A nanobody against a Bacteroides DUF4248 domain-containing protein

A tryptophan, with its broad aromatic ring, is the most distinctive residue at this site on the target, a DUF4248 domain-containing protein from Bacteroides. It lies in a helix, and the surrounding helices and loops supply a mixture of hydrophobic, polar and charged side chains. Nobody measured binding here, and every structure and outcome below was computed.

The target sequence was: MEEKFKPKSYSKTELSRKYNPHLCDRSAQRTLMKWIEHNKELSEQLICTGFSKMDRLFTPRQVQLIVSFLGEP

The starting binder, a nanobody of 113 residues, was: QVQLQESGGGLVQAGGSLRLSCAASGNTSSIGYMGWYRQAPGKEREFVAAIFPNGNTDYADSVKGRFTISRDNAKNTVYLQMNSLKPEDTAVYYCASRGLRYWGQGTQVTVSS

The two are predicted to dock like this:
Amino acid sequence: MEEKFKPKSYSKTELSRKYNPHLCDRSAQRTLMKWIEHNKELSEQLICTGFSKMDRLFTPRQVQLIVSFLGEP
Amino acid sequence: QVQLQESGGGLVQAGGSLRLSCAASGNTSSIGYMGWYRQAPGKEREFVAAIFPNGNTDYADSVKGRFTISRDNAKNTVYLQMNSLKPEDTAVYYCASRGLRYWGQGTQVTVSS
Repeated sequence: MEEKFKPKSYSKTELSRKYNPHLCDRSAQRTLMKWIEHNKELSEQLICTGFSKMDRLFTPRQVQLIVSFLGEP
Repeated sequence: QVQLQESGGGLVQAGGSLRLSCAASGNTSSIGYMGWYRQAPGKEREFVAAIFPNGNTDYADSVKGRFTISRDNAKNTVYLQMNSLKPEDTAVYYCASRGLRYWGQGTQVTVSS
């Protein structure tokens, strides 16, 4: 009934695995970051939250933003 | 519960085209993004293409410009048009959604020289 995705902080690895659990960690991270980069509106809004490609974590706000564009993992 | 079913695979000569279909049934309100993945023998499964709830699409670099993903929302069906096929595209192709909570059985695509 319920595997509700919770809007909390996730590492890049954690969130990437939720979107692509059958890819290895490197490929899953690469894929998620490309999906974000290629979605111009999402990328612009993430930058406004202070996101950097060097960050290892997404804040709860950043996670909610990603989910609003890409759908729940 | 959602079920995904792939179809459209087969044997094709290099340079040819195939169109894969992925039909979703059941509680389709639970579907988020939908995507295609593939796995060749002895290799890791890789991302091929995705279509997101807002209609945006994305592709693996290796298929960009040759493959096109699309969706027919009325039929809850996602398509993968594969053009200019190469032997390197030979794999079992899987349709999946929501972190692979919903997963098809796979369809074989074989590209001969």

Residues are numbered sequentially along each chain, with no antibody numbering scheme. Each mutant was built on the best design up to that point, called the reference, and compared with it. Mutations were always in the binder. The first reference was the starting nanobody, which the prediction could not place reliably on the target.

F52→L + L100→P seemed to diminish predicted affinity. The pair replaced an aromatic ring in CDR2 with a branched aliphatic side chain and put a rigid proline into CDR3. Neither the reference nor the mutant had a trustworthy placement, so there were no contacts to explain the decline, and it could not be assigned to either mutation. Both were discarded.

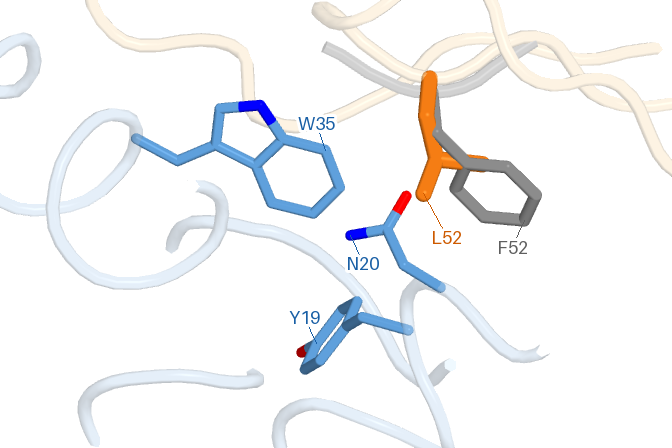
F52→L, with the old binder laid onto the new pose near target Y19, N20 and W35; in the close-ups the old side chain is gray, the new one orange and the target's residues blue. These views use one predicted model apiece and draw its polar contacts as dashes; the discussion ignores those that don't recur across predictions.

P53→A made modelled binding weaker. Alanine frees the backbone that a proline ring constrains, so this may have loosened CDR2. That is only a guess from general chemistry, since the binder's position was again uncertain both before and after. The starting nanobody remained the reference.

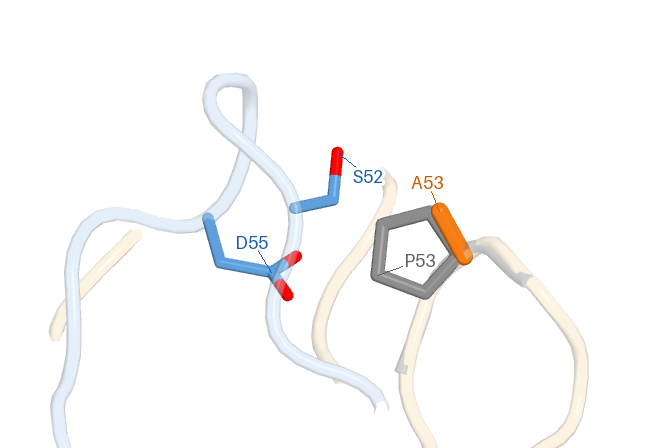
P53→A, with the old binder laid onto the new pose and target S52 and D55 drawn.

I'd call D58→S a winner for predicted binding. With aspartate at this CDR2 position the binder had no settled place on the target. With serine it had one, and the new side chain packed against target W35 and H38 and hydrogen-bonded to H38. A plausible reading is that a small, neutral hydroxyl could sit close to these rings, where a carboxylate would be costly to strip of water. This mutant became the reference, and its contacts gave later mutants something to be compared with.

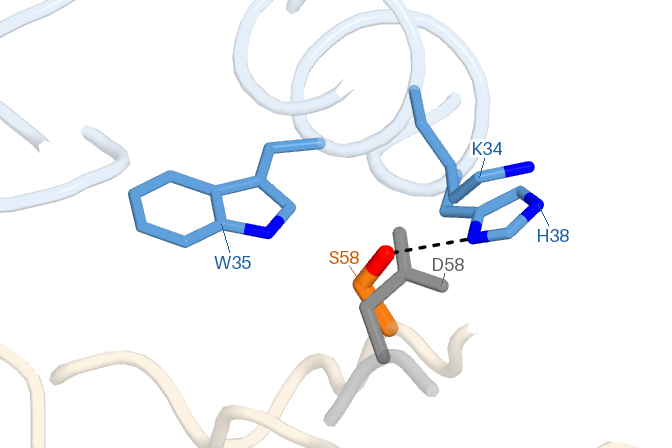
D58→S, shown with target K34, W35 and H38.

For Y33→P + R98→P, the direction of computed binding was upward. In CDR1, Y33 had packed against target Y19 and W35 and made a hydrogen bond to the backbone of Y19. Proline lost that bond but kept the packing and also reached target G71. In CDR3, R98 had formed a salt bridge with target E72, which proline exchanged for contact with Y19 and W35.

The design therefore improved while giving up polar interactions. Compact, nonpolar rings may have suited the target's aromatic surface better, and prolines may also have steadied the loops. Neither mutation was tried alone, so the credit belonged to the pair, and both were carried forward.

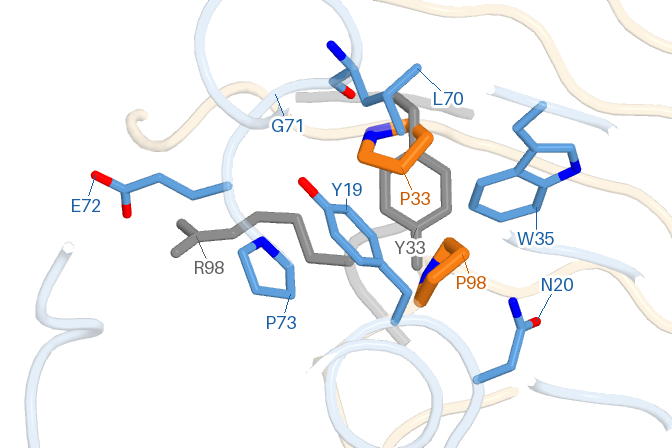
Y33→P + R98→P, shown with target Y19, N20, W35 and L70 through P73.

F52→W on the binder sent predicted binding far below the reference. F52 had rested against target W35, N39 and L70, bridging residues distant in sequence. With tryptophan there, the complex could no longer be modelled with confidence. The double ring was probably too large for a space that accommodated phenylalanine, and F52 stayed.

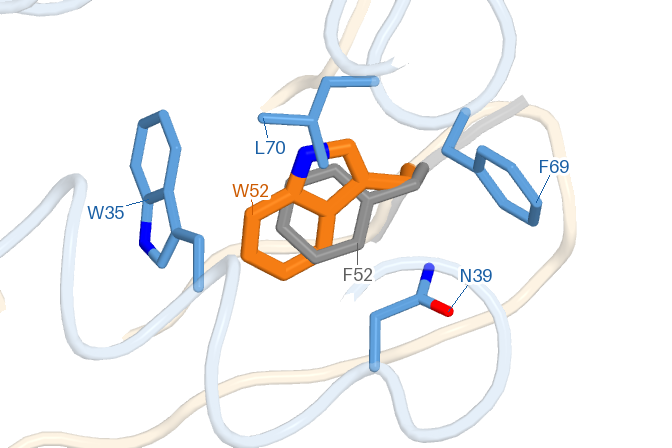
F52→W, shown with target W35, N39, F69 and L70.

S30→T + G99→I seemed to diminish modelled affinity sharply. S30, in CDR1, had made no consistent contact with the target, whereas G99, in CDR3, had hydrogen-bonded to target Y19, backbone to backbone. The mutant had no dependable pose. The glycine was the natural suspect, because such a bond brings two main chains close together, but this pair could not separate the two effects. Neither mutation was kept.

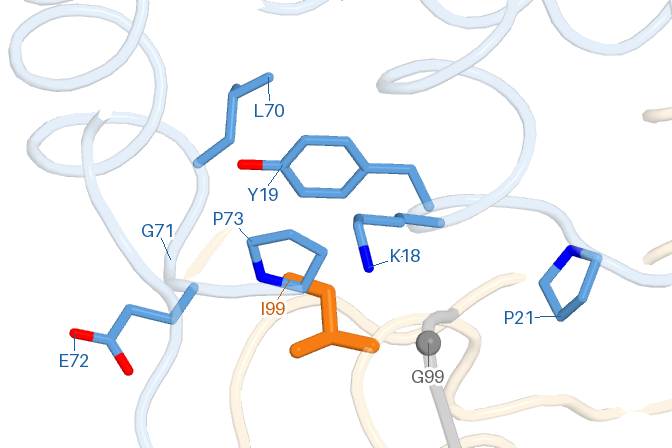
G99→I, shown with target K18, Y19, P21 and L70 through P73.

G99→W made predicted binding much weaker. Here the glycine was changed alone, and the binder, previously bonded to the backbone of target Y19, again lost its defined placement. This showed that a bulky residue at 99 was enough to do the damage, though it did not clear S30→T. Both isoleucine and tryptophan might have crowded the target or disfavored a backbone shape that glycine adopts easily. G99 was retained.

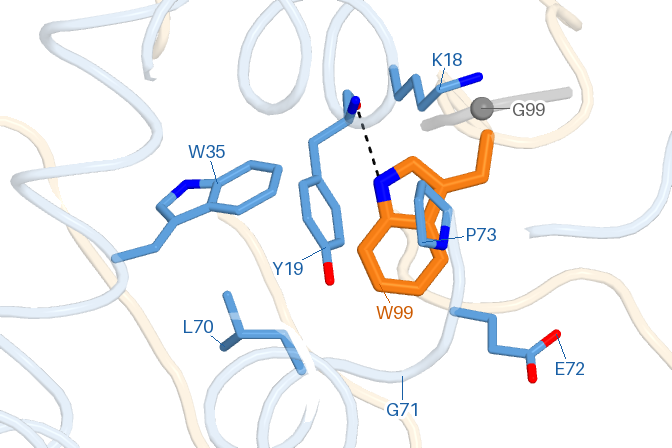
G99→W, shown with target K18, Y19, W35 and L70 through P73.

I'd call P53→W a loser for computed binding. The CDR2 proline had packed against target L70 and G71, where a helix gives way to a loop. Tryptophan, for all its extra surface, held no lasting contact with the target. Since the smaller alanine had also done worse, albeit in a binder with no reliable pose, proline's shape or backbone constraint probably mattered more than size. The reference was unchanged.

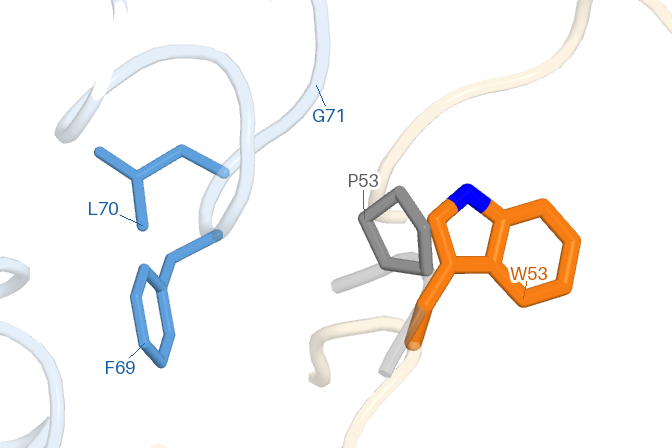
P53→W, shown with target F69, L70 and G71.

For G32→A, predicted binding showed no real movement in either direction. This CDR1 glycine had only grazed target L70, G71 and E72, and alanine made no persistent contact at all. The position apparently lay at the edge of the interface, where an added methyl group mattered little. With nothing gained, the reference kept its glycine.

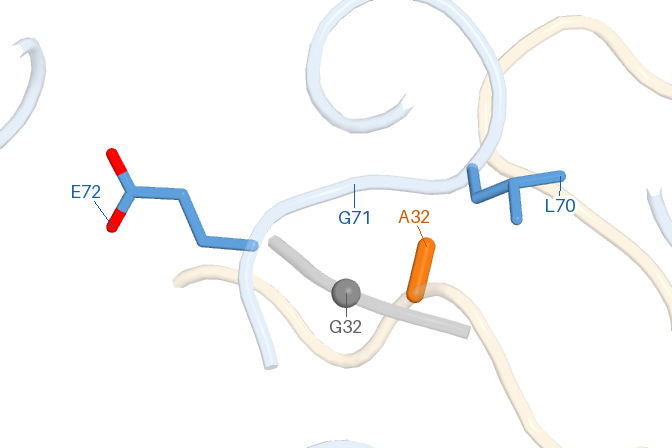
G32→A, shown with target L70, G71 and E72.

S58→L on the binder took modelled binding well below the reference. Serine had packed against target W35 and H38 while hydrogen-bonding to H38, and leucine left the binder without a credible pose. A hydrophobic side chain might look attractive beside a tryptophan, but leucine is larger than serine and cannot hydrogen-bond. Either difference could have been responsible, and S58 stayed.

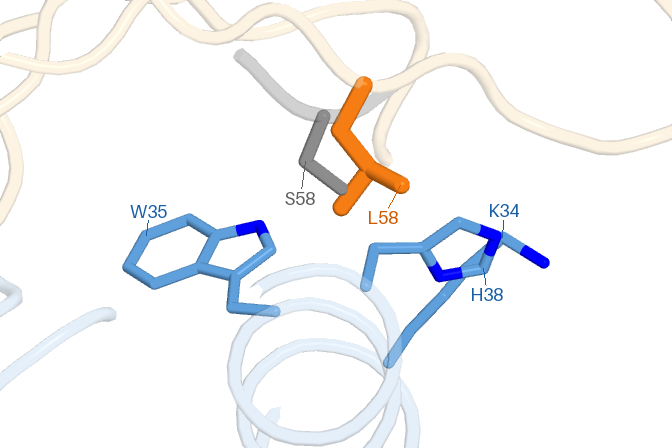
S58→L, shown with target K34, W35 and H38.

Y59→W seemed to enhance predicted affinity. The CDR2 tyrosine had merely brushed target K34 and H38. Tryptophan packed against H38, and the backbone at position 59 now hydrogen-bonded to that histidine. Because the bond came from the main chain, the larger ring presumably helped by settling this stretch of the binder against the target. Elsewhere, binder P33 lost its contact with target G71, evidently an affordable loss. This mutant became the reference.

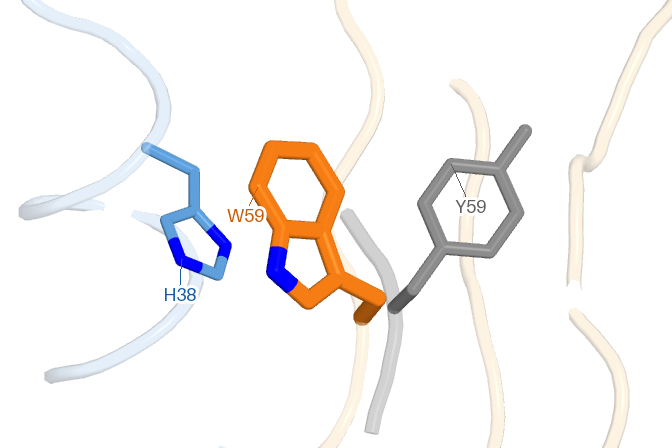
Y59→W, shown with target H38.

F52→Y made computed binding far weaker. Tyrosine adds only a hydroxyl to the ring that had packed against target W35, N39 and L70, yet the prediction no longer settled on a pose. The hydroxyl may have lacked room, or been buried without a hydrogen-bonding partner. As with tryptophan, a larger and more polar ring was poorly tolerated, so phenylalanine was kept.

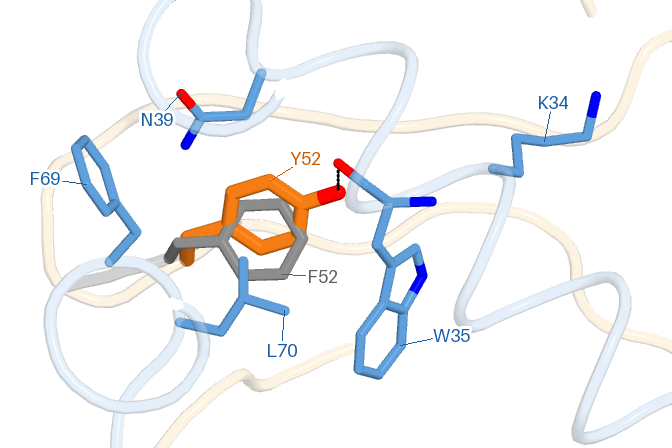
F52→Y, shown with target K34, W35, N39, F69 and L70.

I'd call S58→R a heavy loser for predicted binding. In this reference, S58 hydrogen-bonded to the backbone of target K34 as well as to H38, and still packed against W35 and H38. With arginine, no reliable complex emerged. Aspartate, leucine and arginine span negative, neutral and positive side chains, and all did worse than serine. The simplest inference was a tight space suited to a small hydrogen-bonding group, and the serine remained.

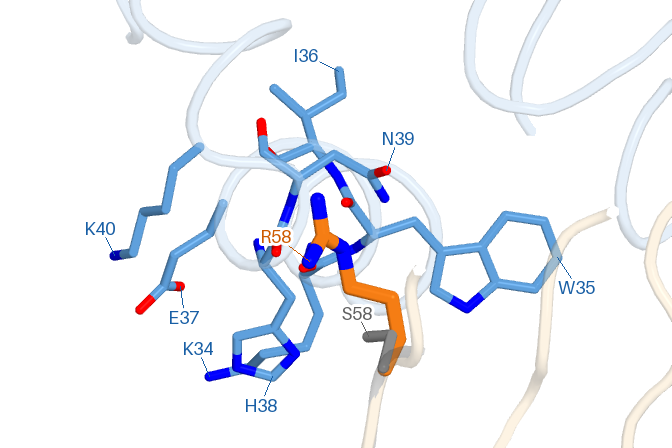
S58→R, with the mutant laid onto the earlier design's pose and target K34 through K40 drawn.

For F52→V, the direction of modelled binding was downward. Valine still touched target L70 but no longer reached W35 or N39. Its neighbors suffered too, as binder P53 lost its packing against L70 and binder N56 lost its hydrogen bond to N39. The phenyl ring thus appeared to support the surrounding CDR2 contacts. Valine seemed to underfill a space that tyrosine and tryptophan overfilled, and it was not kept.

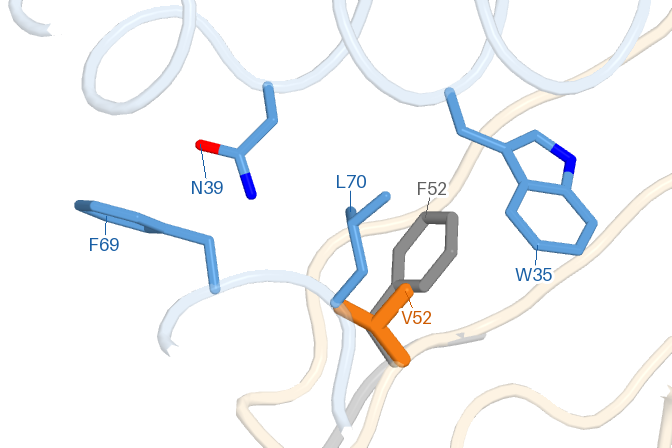
F52→V, shown with target W35, N39, F69 and L70.

W59→H on the binder put predicted binding below the reference. The packing and backbone hydrogen bond to target H38 gave way to glancing contact with K34 and H38, while binder P33 regained target G71. This closely resembled the arrangement with tyrosine, suggesting that a single ring was not enough to hold this segment against H38. W59 was retained.

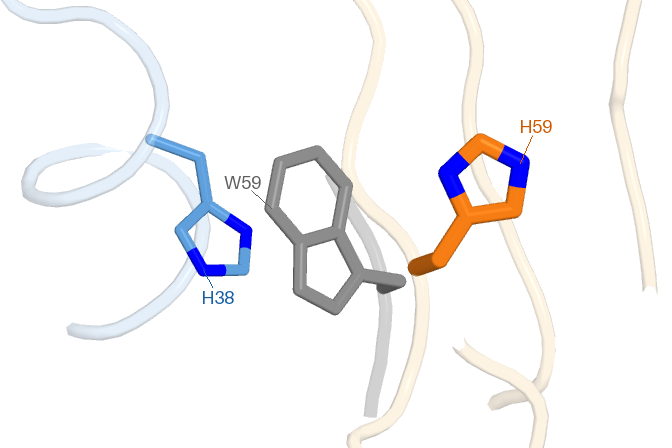
W59→H, shown with target H38.

A50→L seemed to diminish computed affinity severely. Both alanine and leucine packed against target W35 from this CDR2 position, and in the mutant binder P98, which had slipped off W35, touched it again. However, the framework residue R45 lost contact with target L23, and binder P53 lost target L70. The larger side chain may have wedged the partners apart at the center and disturbed the contacts on either side. Alanine stayed.

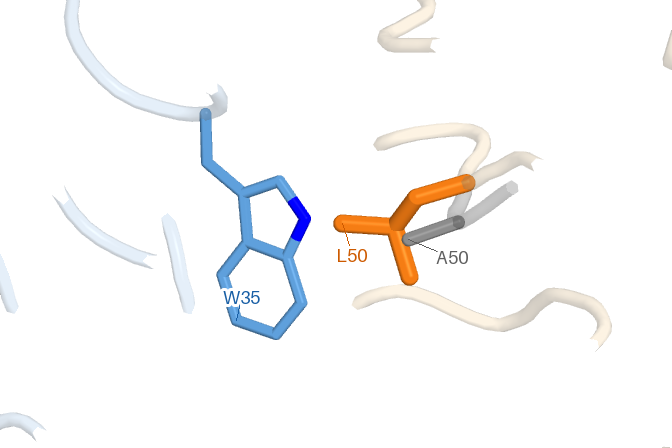
A50→L, shown with target W35.

The best design overall carried Y33→P + D58→S + Y59→W + R98→P. It was predicted to bind far better than the starting nanobody, and its interface was modelled with confidence.

Its sequence was: QVQLQESGGGLVQAGGSLRLSCAASGNTSSIGPMGWYRQAPGKEREFVAAIFPNGNTSWADSVKGRFTISRDNAKNTVYLQMNSLKPEDTAVYYCASPGLRYWGQGTQVTVSS

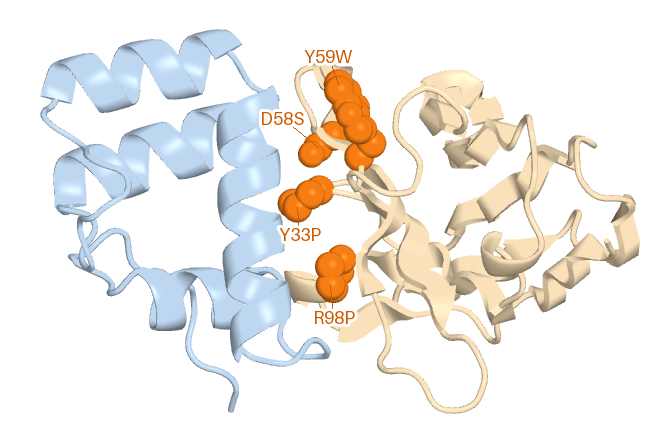
The whole final complex, with the target pale blue, the binder pale orange and the side chains that differ from the start as orange spheres.

The predictions favored a binder that closely surrounded target W35, using P33, F47, A50, F52 and S58. Among the residues tried, position 50 did best with a small side chain, 52 with a plain phenyl ring and 53 with proline against target L70 and G71. Target H38 was best served by a small hydroxyl at binder 58 and a tryptophan at 59. Near target Y19, the predictions favored glycine at 99 and the prolines at 33 and 98 as a pair, although P98 was not among the final contacts.

Other binder residues contributed without being tested. N56 hydrogen-bonded to target N39, and in the framework Y37 hydrogen-bonded to target N20, Y37 and R45 packed against target L23, F47 against T31 and W103 against H22, while D61 formed a salt bridge with target K34. The predictions argued against added bulk at binder positions 50, 52, 53, 58 and 99, against charge at 58, and against smaller side chains at 52 and 59. They rewarded a close fit around the target's tryptophan, and a larger side chain helped only at 59, where the original had made little contact.